Interviewer: The target is a Metanogen output domain-containing protein from Methanoregulaceae, possibly just one domain: MPPPHPVPDDMKWQIAARMVSALPLMYDLCFRGVVGDEYDRLEQQIWISMAEEAANVAESFSLPTGNAEELAETLDHVSTIFFGPEMRSERVRISPERSVLVMKRCPFEMPATMMRMEGEHLFHRCMAFSIAAVEAMNPDYTLRFVRSMCMGDGHCEMKVMKVDEAREMDRVR

The starting minibinder has 64 residues: MLYLVLRIHRALRRVFEEWERNNPEAREEMDPFLDFMERWLQELVREDEEERRRGGGGRRRRRR

Where do they meet?

Designer: The binder's two helices cover a largely helical, hydrophobic surface, including the target's M19, V20, Y27, F31 and I46, bordered by its charged K12 and E53. All structures and binding effects here are predictions, so experiments might disagree.

Interviewer: Substituted residues are always the binder's, and their partners the target's. The first round is A26N/L41Y, in helix 2, where A26 grazes V34 and L41 grazes M19. Is the predicted effect on affinity enhancing, neutral or detrimental?

Designer: Strongly detrimental. No reliable binding pose emerges. Added polarity may suit these hydrophobic neighbours poorly, but neither substitution can be singled out. The starting design remains our reference, the best so far.

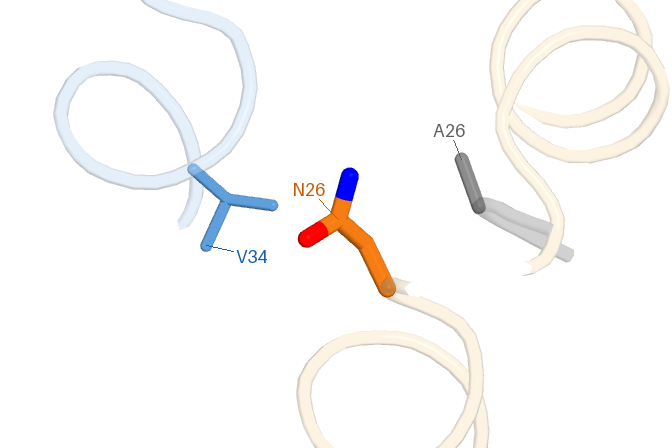
A26N beside target V34, with the old side chain gray, the new one orange and target residues blue. Each close-up shows one of several predicted models, with close polar atoms joined by dashes; the discussion ignores those that don't recur across predictions.

Interviewer: L41F/G55R revisits that leucine near M19 and replaces a helix 2 glycine with no steady partner. Does it reduce predicted affinity?

Designer: No, it raises it, and both substitutions carry forward. F41 rests against L23, while R55 brushes P6. The larger nonpolar ring plausibly reaches surface that leucine misses, though R55 may contribute.

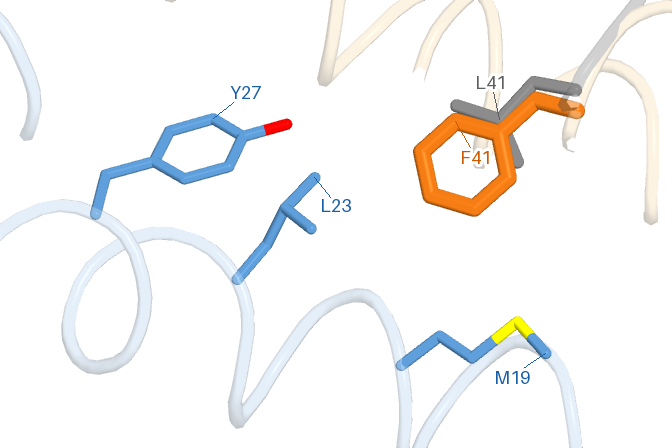
L41F with target M19, L23 and Y27.

Interviewer: M37Y/R63K changes a helix 2 methionine lying against M26 and Y27, plus a free tail residue. Does the model show affinity lost or gained?

Designer: Lost, by a wide margin. Y37 only skims M26, and K63 stays free. A rigid ring probably fits badly where methionine can bend.

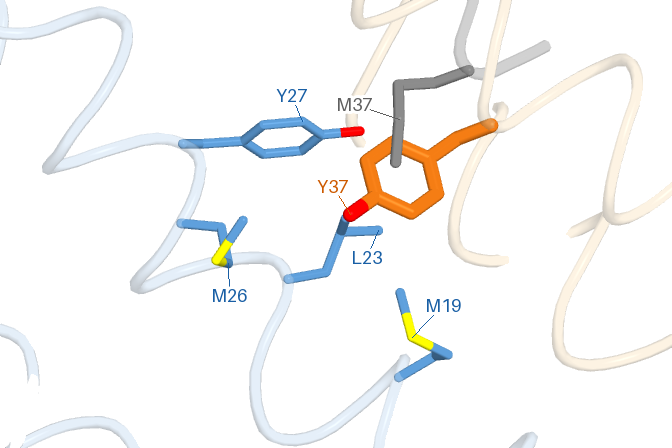
M37Y with target M19, L23, M26 and Y27.

Interviewer: In L2F/V5P, the loop residue L2 grazes A16, and V5, early in helix 1, contacts A16 and M19. Does computed binding improve?

Designer: Yes, and this becomes the reference. F2 spreads across K12, I15, A16 and M19, while P5 keeps valine's partners and adds V20. The ring likely covers more surface, and proline is often tolerated near a helix's start.

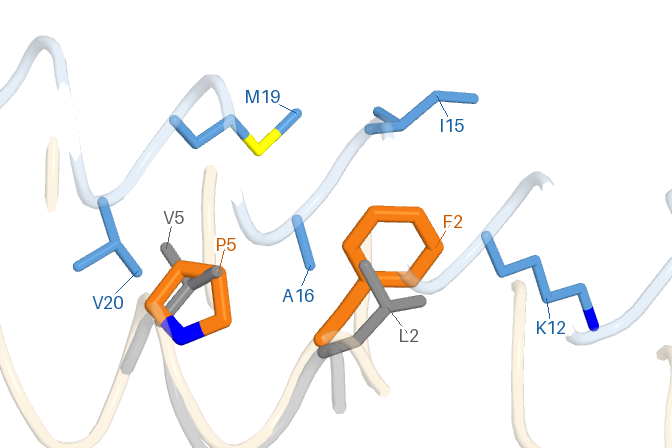
L2F/V5P with target K12, I15, A16, M19 and V20.

Interviewer: Consider R7K/R14I/R54E. In helix 1, R7 forms a salt bridge with E53 and R14 brushes it; R54 in helix 2 has no partner. How would you classify the prediction?

Designer: Detrimental. K7 retains the bridge, while I14 and E54 make no steady contact. The binder's F2 and L4 lose some packing, which may matter, but the cause is unclear.

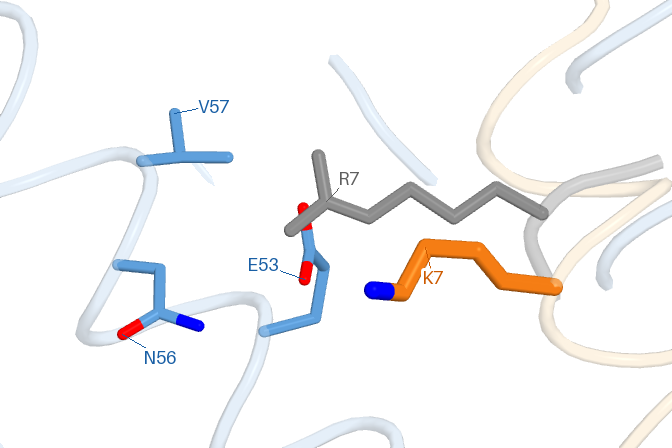
R7K with target E53, N56 and V57.

Interviewer: R52D/G57R replaces a helix 2 arginine bridging to D9 and an unengaged tail glycine. Is affinity expected to fall?

Designer: No, it stays about level. Neither new residue engages the target, and the binder's R55 also loses its bridge to D9. These peripheral charge pairs may be worth little because water competes for them.

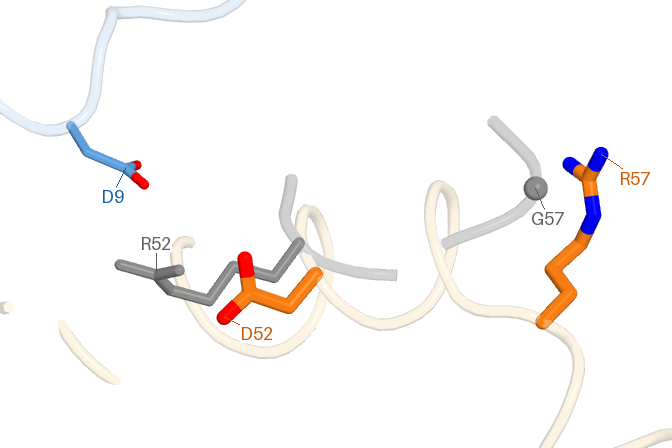
R52D/G57R with target D9.

Interviewer: L4A/N23H/R59S alters a helix 1 leucine touching V20, I81 and F82, and two free loop residues. Is there a predicted gain or loss?

Designer: Neither, so the reference stands. A4 keeps only F82, H23 grazes E38, and S59 is free. New contacts elsewhere, including a hydrogen bond from the binder's A11 backbone to target S49, may compensate.

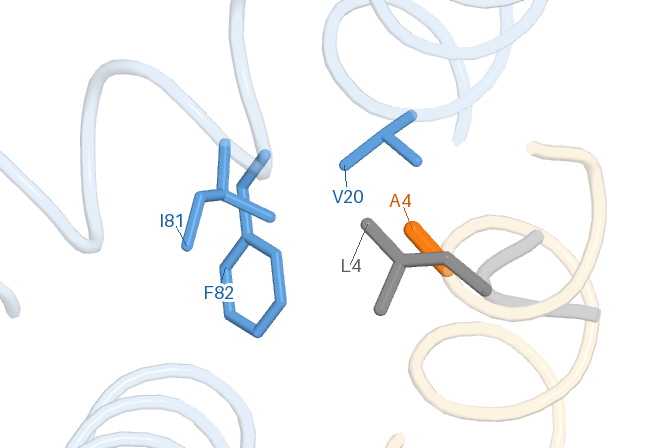
L4A with target V20, I81 and F82.

Interviewer: R14Y/F16M lies in helix 1. R14 brushes E53, while F16 nestles among Y27, F31, Y39 and I46. Is modelled binding better than the reference's?

Designer: No, it declines sharply, leaving no trustworthy pose. Methionine may be unable to replace a broad ring in that aromatic cluster, although R14Y could share the blame.

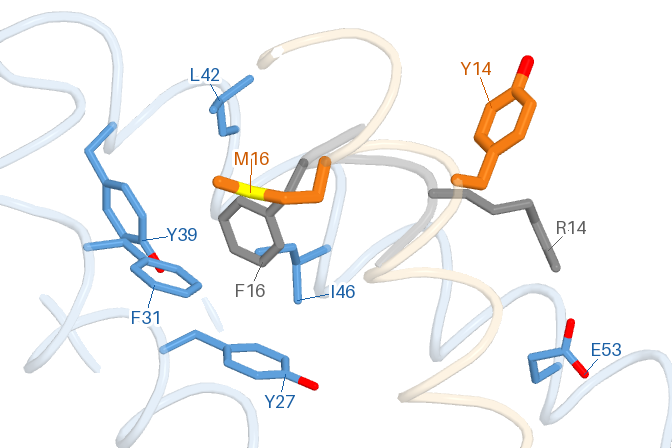
R14Y/F16M laid onto the earlier pose, with target Y27, F31, Y39, I46 and E53.

Interviewer: In L12I/R21E/R63L, only L12, midway along helix 1, has partners: Y27, I46 and M50. Is the computed effect enhancing, neutral or detrimental?

Designer: Enhancing, and all three join the reference. I12 keeps Y27 and I46 and trades M50 for L23 and P24; E21 and L63 remain unengaged. The binder's R14 also gains a bridge to E53. Isoleucine's branching may fit this hollow better, but its effect is not isolated.

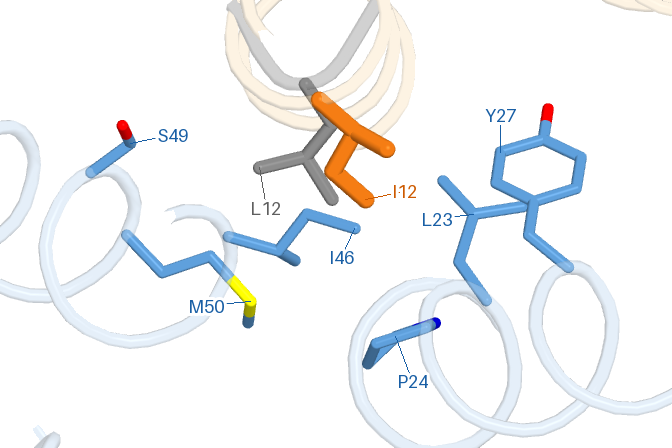
L12I with target L23, P24, Y27, I46 and M50.

Interviewer: Y3F/W40Y/G57R changes helix 1, helix 2 and the tail, all at positions without steady contacts. Does it reduce predicted affinity?

Designer: Yes, greatly. The new residues find no partners either, yet the binder's F2 and P5 lose A16, and P5 loses M19. A shift in the binder's own packing is possible; direct contacts don't explain it.

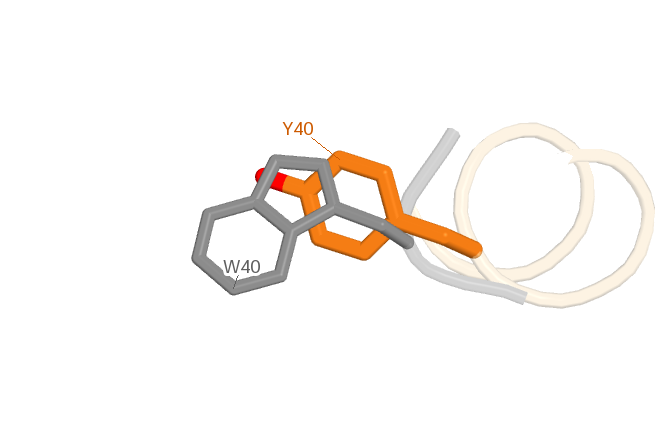
W40Y, with no target residue close enough to draw.

Interviewer: G57R/R64A changes two tail residues that lack partners. Does expected affinity rise or fall?

Designer: Neither. Both remain clear of the target, so relocating a positive charge there probably matters little.

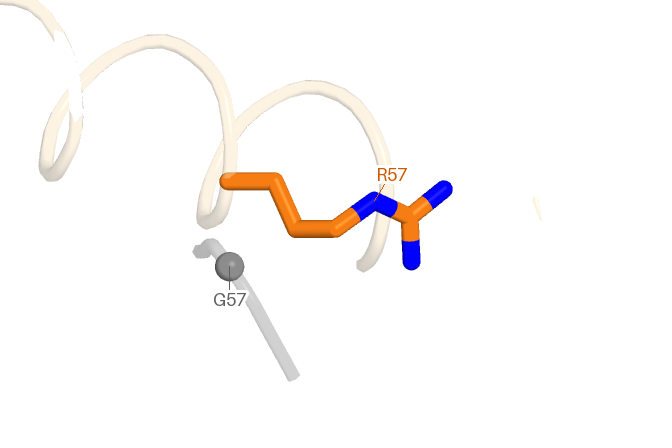
G57R, with no target residue within drawing range.

Interviewer: Take F2L/I8Q/A11L. F2 contacts K12 and A16; in helix 1, I8 meets V20, M50, E53 and F82, and A11 skims S49 and E53. Does predicted binding improve?

Designer: No, it declines. L2 merely grazes its partners. Q8 hydrogen-bonds to V20's backbone but loses F82, and L11 leans on E53, whose bridge with binder R14 disappears. One hydrogen bond probably cannot repay the lost packing and the burial of an amide.

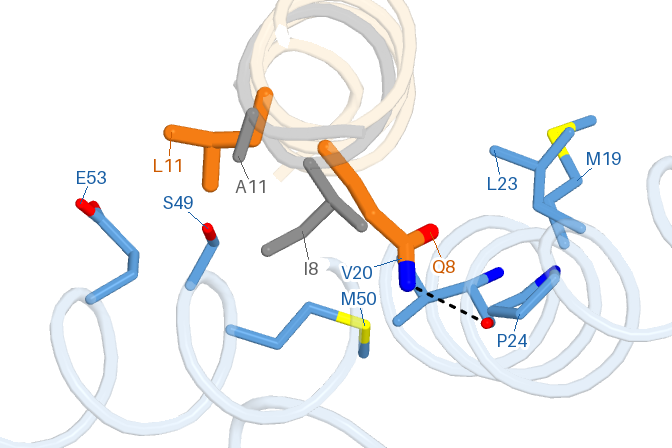
I8Q/A11L with target V20, P24, S49, M50 and E53.

Interviewer: D48E/G57R lengthens a helix 2 acid bridging to K12 and replaces the free tail glycine. How do you classify the modelled effect?

Designer: Neutral. E48 only brushes K12, and R57 has no partner. That bridge seems dispensable, perhaps because the binder's E51 also pairs with K12.

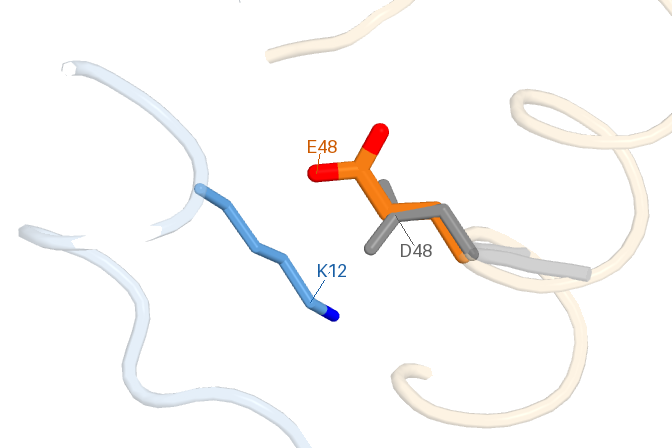
D48E with target K12.

Interviewer: I8L/H9L/I12R changes helix 1, where I8 covers the V20 and M50 patch, H9 hydrogen-bonds to Y27, and I12 contacts L23, P24, Y27 and I46. Does computed affinity drop?

Designer: Yes, steeply, and no dependable pose remains. Putting arginine's charge into a hydrophobic hollow is a likely cause, though removing the hydrogen bond or reshaping position 8 could contribute.

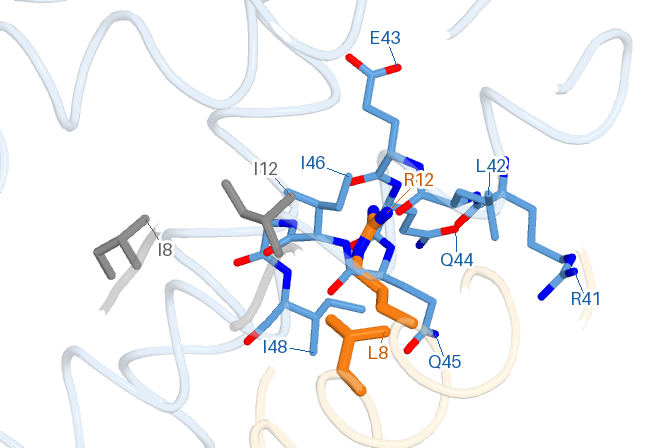
I8L/I12R laid onto the earlier pose, with target residues R41 through I48.

Interviewer: R62G/R64A removes two tail arginines outside the interface. Is affinity predicted to be gained or lost?

Designer: Neither. The binder's L34 picks up Y27 and its W40 picks up M19, without evident benefit. These tail charges appear unnecessary.

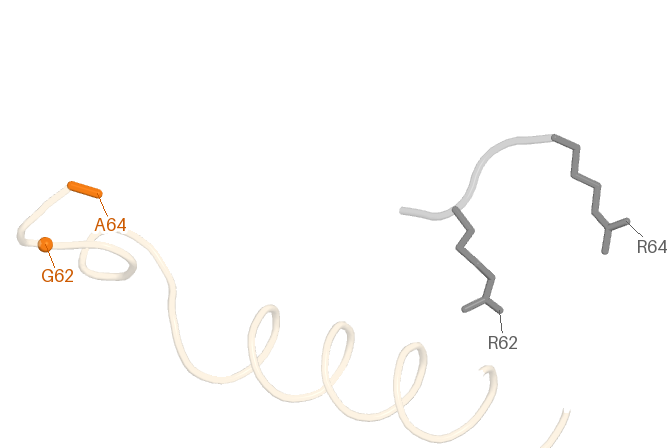
R62G/R64A, with the old binder laid onto the new pose and no target residue near enough to draw.

Interviewer: R7I/W19I/F33V spans both helices. R7 bridges to E53, W19 touches V35 and L42, and F33 covers M26, Y27, C30 and F31. Does modelled binding improve on the reference?

Designer: No, it weakens. I7 touches E53 without the charge pairing, I19 keeps tryptophan's partners, and V33 reaches only F31. The lost bridge and reduced coverage are both plausible causes.

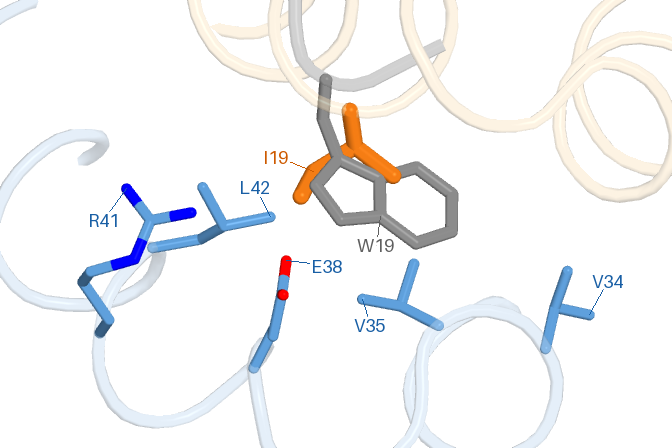
W19I with target V34, V35, E38, R41 and L42.

Interviewer: E29Y/M30Q sits early in helix 2, with E29 against V34 and M30 against F31, V34 and V35. Is the prediction enhancing, neutral or detrimental?

Designer: Severely detrimental. Y29 still meets V34, while Q30 keeps F31 and V34 but loses V35. Such a modest contact change hardly explains the drop; pressing a polar amide against nonpolar side chains may be the larger cost.

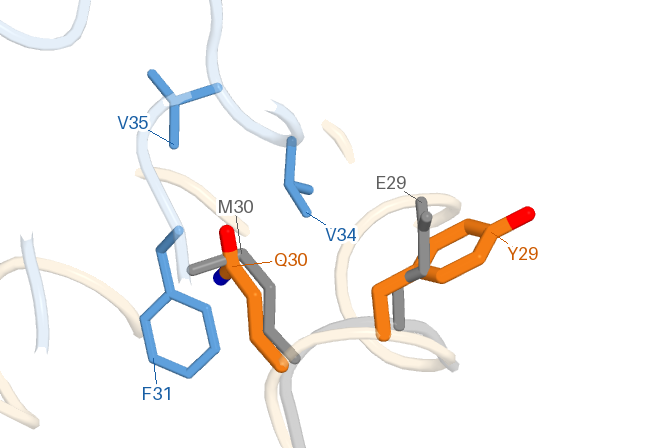
E29Y/M30Q with target F31, V34 and V35.

Interviewer: Which design comes out best overall?

Designer: The one combining L41F/G55R, L2F/V5P and L12I/R21E/R63L, predicted to bind far better than the start: MFYLPLRIHRAIRRVFEEWEENNPEAREEMDPFLDFMERWFQELVREDEEERRRRGGGRRRRLR

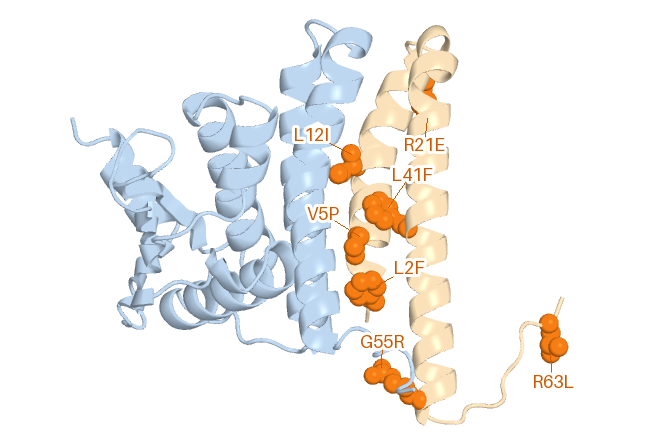
The final complex, with the target pale blue, the binder pale orange and side chains that differ from the start as orange spheres.

Interviewer: What does this target want from a binder?

Designer: The predictions favor a closely fitted hydrophobic face. On the binder, that means F2 and P5 over the target's A16 region, branched I8 and I12 in the middle, aromatic F16, F33 and F41, and flexible, nonpolar M30 and M37. Polar contacts complete it, with binder H9 meeting target Y27, and binder R7 and R14 meeting target E53.

They disfavor polar or charged replacements within that face, shrinking its aromatic rings, and tyrosine at position 37. The tail and the bridges to target D9 and K12 look tolerant, but helix residues without target contacts are not automatically safe to change. Because the substitutions come in groups, each single-position preference remains an inference.